# Side-chain edits in a minibinder against tunicamycin resistance protein

The target is the tunicamycin resistance protein from Alphaproteobacteria: MIIWLNGPFGAGKTTLAQRLCKRRPDLLLFDPEEIGFIVKSMVPPAPSGDYQDLPLWRGMTAAALIELRKHYRQDIVVPMTLVRPDYLNEILGDLTGRGEPILHIFLTVDEQVLRERIEHQTMSPDPTRNERIRDWRLAQVDRCVAARDIMPEGTRFLDSGRDTPEALANTVLSWLGGMVSGSSQ

The starting minibinder has 88 residues: MTYVERLKEILEMAKTEGAALAVVMLFFFVQNTGSDGLHEFVREKLEEFAEENKDKPLTAEERPALFLETLQEGENMEVMEKYLKEVE

Structure prediction before any mutation:
Amino acid sequence: MIIWLNGPFGAGKTTLAQRLCKRRPDLLLFDPEEIGFIVKSMVPPAPSGDYQDLPLWRGMTAAALIELRKHYRQDIVVPMTLVRPDYLNEILGDLTGRGEPILHIFLTVDEQVLRERIEHQTMSPDPTRNERIRDWRLAQVDRCVAARDIMPEGTRFLDSGRDTPEALANTVLSWLGGMVSGSSQ
Amino acid sequence: MTYVERLKEILEMAKTEGAALAVVMLFFFVQNTGSDGLHEFVREKLEEFAEENKDKPLTAEERPALFLETLQEGENMEVMEKYLKEVE
């Protein structure tokens, strides 16, 4: 199974992924931002500056998950903001077309809470790079918040502005246990 | 299979599955070892490689292959194997 943790930047996707892997050490973590880093080293940037607009990034993300699921029986947690429905369908559609079960989760949070979280984040020890990342994420807030209304059917929603990371993890683990007939702890 | 044996297996994937996919599989493996030092080391090596080779006329297929060759050279392999043994 692929467990895709979606939602706005600053919604707590990485924190939830880490809590899930701590609670279930048999869960594997796959971070598509690492593919973004690799792609930036290989090809010219997209005109928008967003590597999600590159067919190479989308293709490599799907291919990697397909290959991993051939070799590993473990479920894979994927914390990634992916709010374009066409991009989401491209990547997840290839997996579902191969019969891979997908749990798609969208973390919701109030816009004001989200902006406060982003403004206080440190993503790099380089202050200039950190400020550049923060400014880019702030510019995405309205689009990412509005994306909850256009997520595909079957998307499960969690309020990360209200619930603690532990409470969110308990809910996700409960869903996983129900889907695999109690194979989880 | 040891982590060092798995690392070597991933590096061989460049010959059968393609170098770009092998680089992605490497980062996936490194991330799931729990070694922050190894993850940082491999990331730094990719950043150094990208800067040193940014003006070279390498294709999107040639860049990941050259990176993996560079990463397998003497001292780099020793450093990675040391990190893997620490978390094994």

Every structure and binding outcome here comes from computation, not from experiment.

## R63K

The first candidate, R63K in binder helix 4, is predicted to bind more tightly than the starting design. Arginine rests against target M42; lysine keeps that contact and also hydrogen bonds to the M42 backbone. That added bond to a target loop plausibly accounts for the gain, and this candidate becomes the parent.

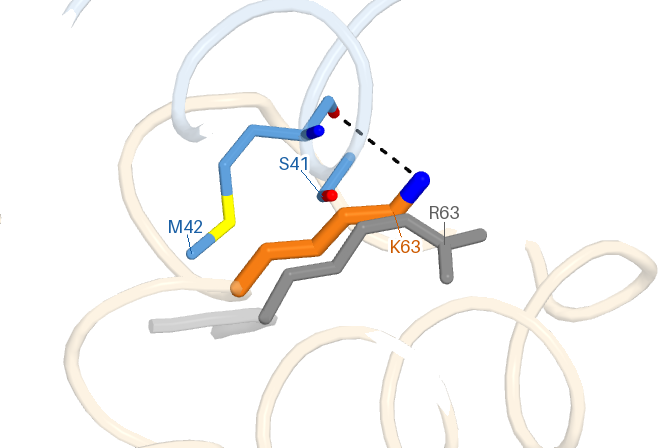
R63K is shown with the old side chain in gray, the new one in orange, and target S41 and M42 in blue. Only one of the repeated predictions is pictured each time, with dashes for its possible hydrogen bonds; the text follows the consensus of the predictions, so the two can differ.

## V24W

V24W, in binder helix 2, gives a poorer predicted binder and is dropped. The parent's valine sits against target F30, I35 and A64, whereas the tryptophan candidate cannot be placed with confidence. The indole is probably too large for this hydrophobic space.

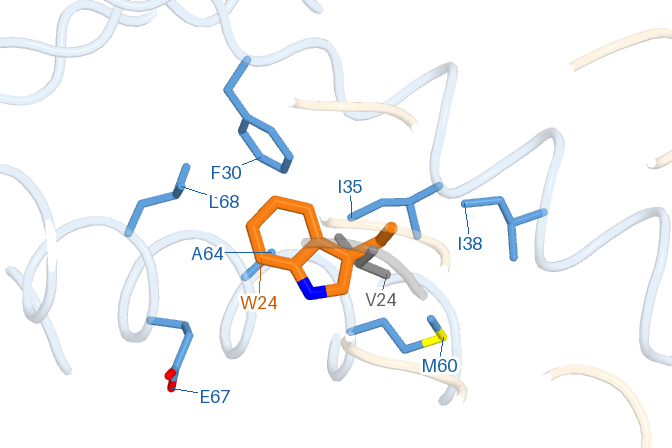
V24W is shown among target F30, I35, I38, M60, A64, E67 and L68.

## A20P

With A20P in helix 2, predicted affinity is essentially unchanged. Alanine only grazes target M60, and proline does the same, so there is little contact to gain or lose in the exchange. The parent keeps its alanine.

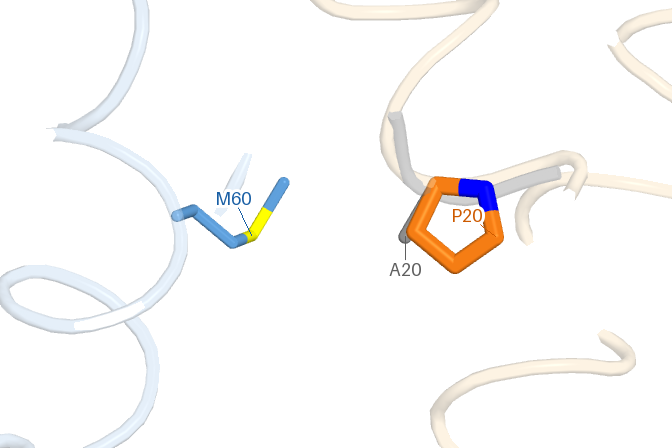
A20P is shown beside target M60.

## N32V and K63I

Together, N32V in helix 2 and K63I in helix 4 are predicted to destabilize the complex, and neither is kept. In the parent, binder N32 and K63 hydrogen bond to the backbones of target L29 and M42, respectively. Valine and isoleucine side chains cannot make such bonds, which may explain the loss, but the candidate has no reliable pose and the two effects cannot be separated.

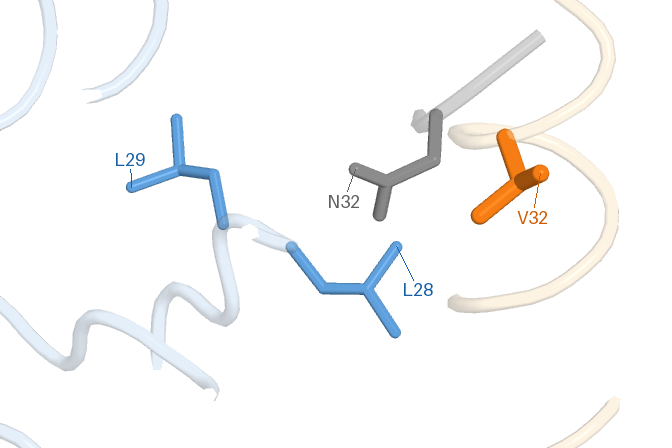
N32V is shown with target L28 and L29.

## L21Y

Predicted affinity is far lower with L21Y in helix 2, so the parent stands. Leucine lies against A64 and E67 on a target helix, and with tyrosine there the binding geometry becomes uncertain. A long, rigid ring may simply not fit where these helices meet.

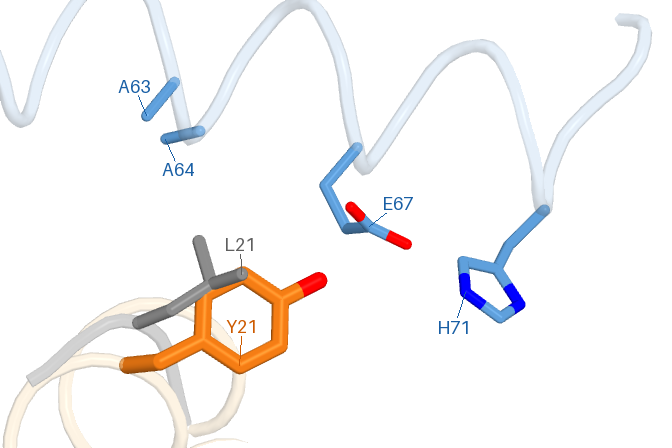
L21Y is shown alongside target A63, A64, E67 and H71.

## V24M

The V24M candidate is predicted to bind more weakly and is set aside. Methionine retains valine's contact with target I35 and reaches M60, but gives up F30 and A64. Taken with the tryptophan result, this suggests that binder position 24 has little room for a larger side chain, even a flexible one.

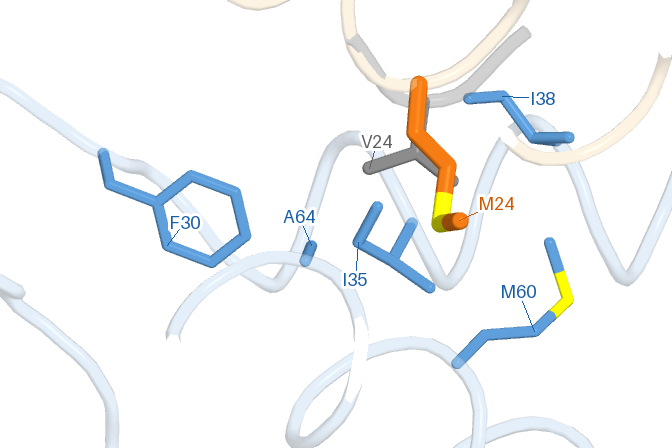
V24M is shown among target F30, I35, I38, M60 and A64.

## A60P and F67R

Pairing A60P with F67R, both in helix 4, makes a much poorer predicted binder, and both are discarded. The parent's A60 and F67 only brush target V43 and M42, respectively, and the candidate finds no dependable pose, so the contacts explain little. Proline could distort the helix, or arginine could put a charge in nonpolar surroundings; either or both might be responsible.

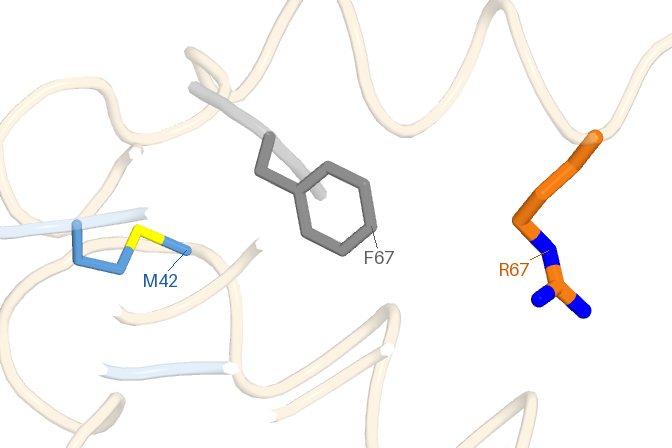
F67R is shown near target M42, with the candidate laid onto the parent's pose.

## A20L and V24A

A20L and V24A, a turn apart on helix 2, are together predicted to stabilize the complex greatly. Where alanine at binder position 20 hardly reaches target M60, leucine packs against both L56 and M60. At position 24, alanine trades valine's packing on target F30, I35 and A64 for light touches on I35, I38 and A64. Binder M25 also gains contact with target A64.

One reading is that leucine covers more hydrophobic surface while alanine lets the helix settle, though neither edit is tested alone. Both pass into the new parent.

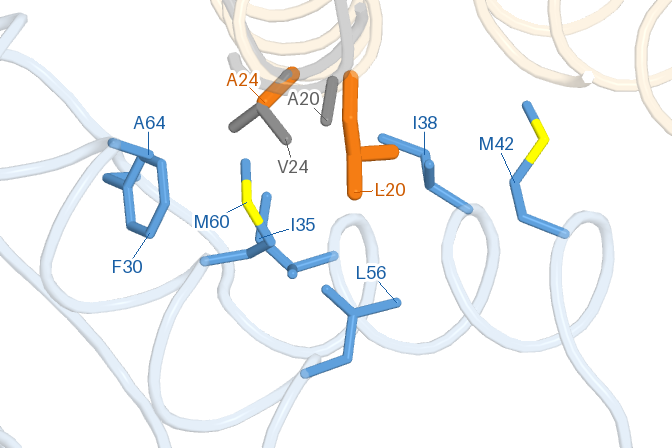
A20L and V24A are shown with target F30, I35, I38, M42, L56, M60 and A64.

## F28L

With F28L in helix 2, the candidate is predicted to bind far more weakly. The parent's phenylalanine spans target L28, L29 and F30 on a strand, along with L68 and Y72. Leucine holds on to F30 alone, and a new contact between binder L21 and target A63 does not compensate. The broad ring seems necessary to bridge this patch, and it stays.

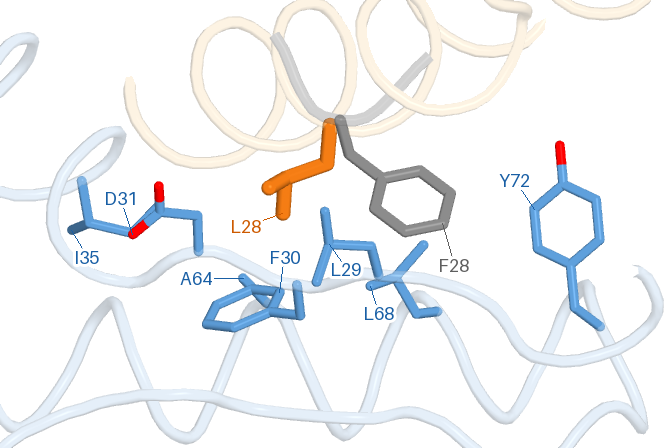
Binder F28L is shown among target L29, F30, D31, I35, A64, L68 and Y72.

## L21V

L21V is predicted to bind about as tightly as the parent and is not adopted. Leucine touches target M60, A64 and E67, while valine reaches only E67. Binder M25 loses target A64, but binder M13 and E17 pick up target H71 and E67, respectively, perhaps balancing the losses. The position appears to tolerate a smaller aliphatic residue much better than tyrosine.

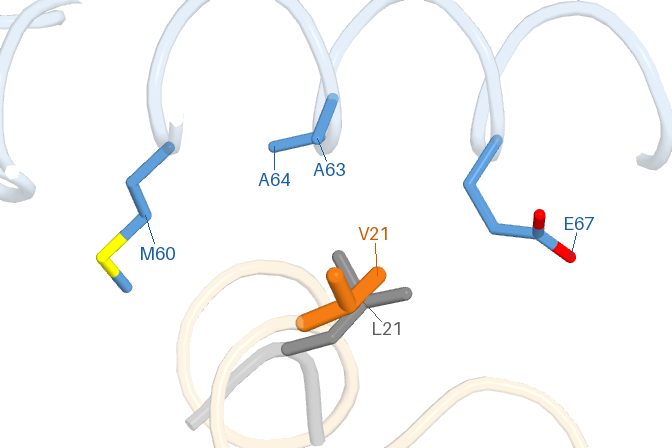
L21V is shown alongside target M60, A63, A64 and E67.

## V23F

V23F in helix 2 is predicted to destabilize the complex severely, so valine remains. Phenylalanine keeps valine's contact with target I38 and adds M42. Nearby, however, binder F27 shifts from target F37 to E34, and binder E47 also loses F37. The extra bulk seems to gain local contact at the expense of its neighbors' packing.

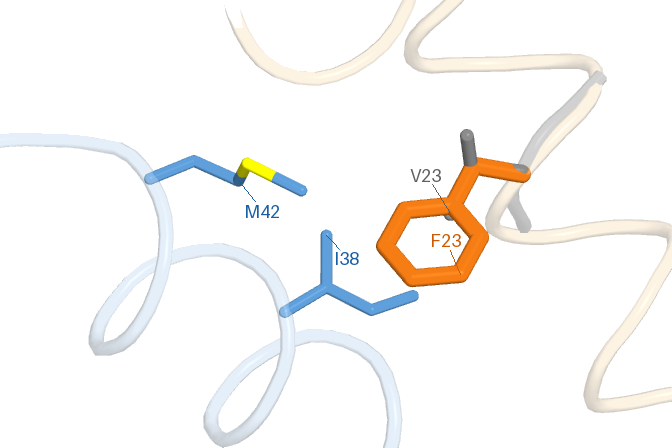
V23F is shown with target I38 and M42.

## F27I

The F27I candidate, also edited in helix 2, is a far poorer predicted binder and goes no further. Phenylalanine lies against target F37 and I38; isoleucine keeps I38 but meets E34 in place of F37. The hydrogen bond from binder H39 to target E34 disappears too. Losing both an aromatic pairing and a polar link is a likely cause.

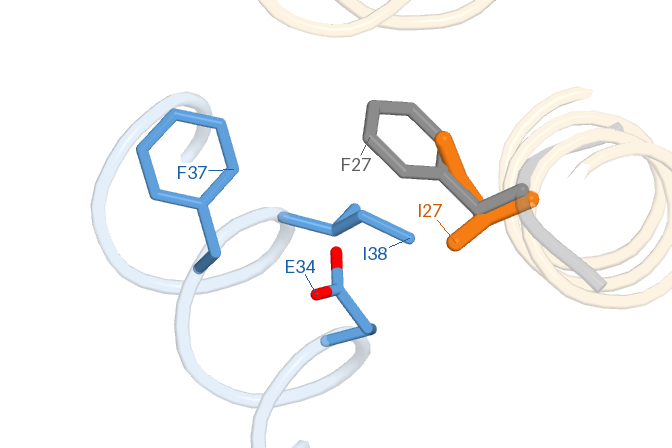
F27I is shown beside target E34, F37 and I38.

## E47Y

For E47Y in helix 3, predicted affinity is much lower, and the parent is unchanged. Glutamate leans on target F37, whereas tyrosine barely reaches F37 and S41. Binder F27 and L46 both lose F37 as well, although binder F49 gains target M42. As with V23F, an added ring appears to disturb the arrangement around target F37.

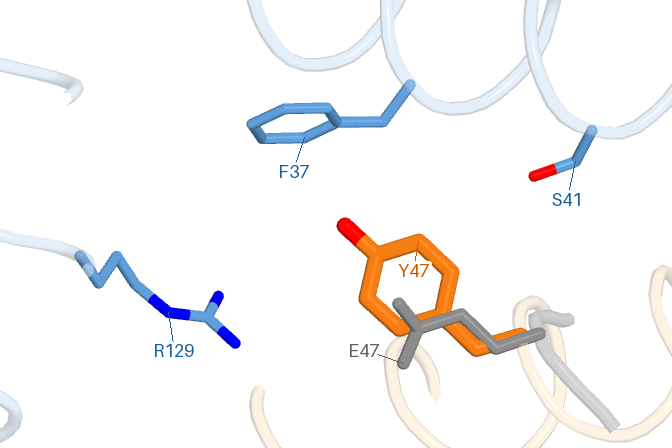
E47Y is shown with target F37, S41 and R129.

## Q31Y

Q31Y in helix 2 leaves predicted affinity about the same. Glutamine skims target L29, F30, D31 and E34, while tyrosine makes firmer contact with L29. There seems to be room for a ring here but little reward for it, and the parent retains glutamine.

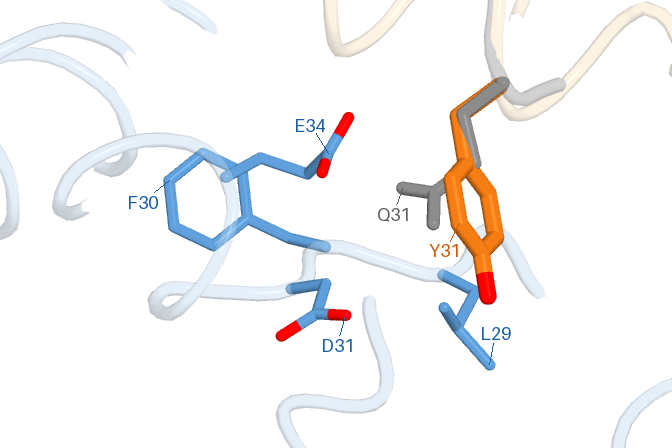
Q31Y is shown near target L29, F30, D31 and E34.

## P64G

P64G in helix 4 yields a better predicted binder and is carried forward. Proline sits against target M42, which glycine scarcely touches, so the local contact does not explain the gain. Elsewhere, binder L20 now reaches target M42, while binder L21 loses target A64. Removing the proline ring may let the leucine at position 20 engage the methionine more fully.

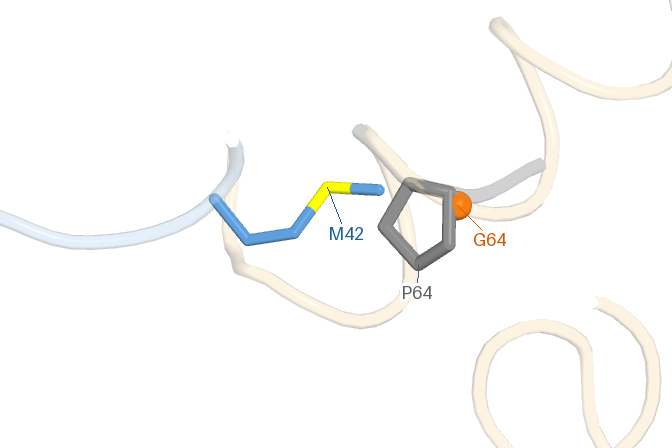
P64G is shown beside target M42.

## A20L, V24A, R63K and P64G together

The best design of the series carries these four edits. It has a confidently modelled interface and is predicted to bind far more tightly than the starting design.

Its sequence is: MTYVERLKEILEMAKTEGALLAVAMLFFFVQNTGSDGLHEFVREKLEEFAEENKDKPLTAEEKGALFLETLQEGENMEVMEKYLKEVE

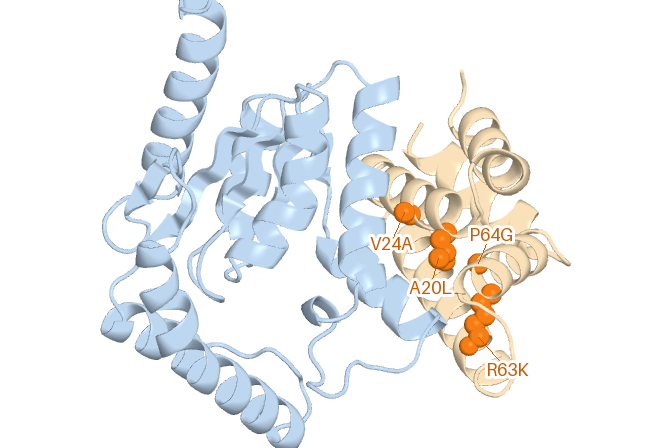
The whole final complex is shown with the target in pale blue, the binder in pale orange, and side chains that differ from the start as orange spheres.

## What the target wants from a binder

The predictions favor a hydrophobic face on binder helix 2, with size matched to each position. Binder F28 bridges the target's L28–F30 strand and its L68 and Y72, while binder F27 covers target F37 and I38; both do much better as aromatics than as the aliphatics tried. Leucine at 20, facing target M42, L56 and M60, is favored in combination with alanine at 24. Modest aliphatic side chains suit positions 21 and 23.

Around that core, the favored model surrounds target F37 with binder R43, L46 and E47. Binder H39 hydrogen bonds to target E34, R43 forms a salt bridge with the same glutamate, and binder N32 bonds to the target L29 backbone, though none of these three is edited alone. Near target M42, the predictions prefer glycine at binder position 64 and lysine at 63, which in the final model packs there without its earlier hydrogen bond.

The predictions argue against bulky residues at binder positions 21, 23 and 24, tyrosine at 47, and the pairs N32V with K63I and A60P with F67R. A new contact is worth little if it displaces the packing already around it.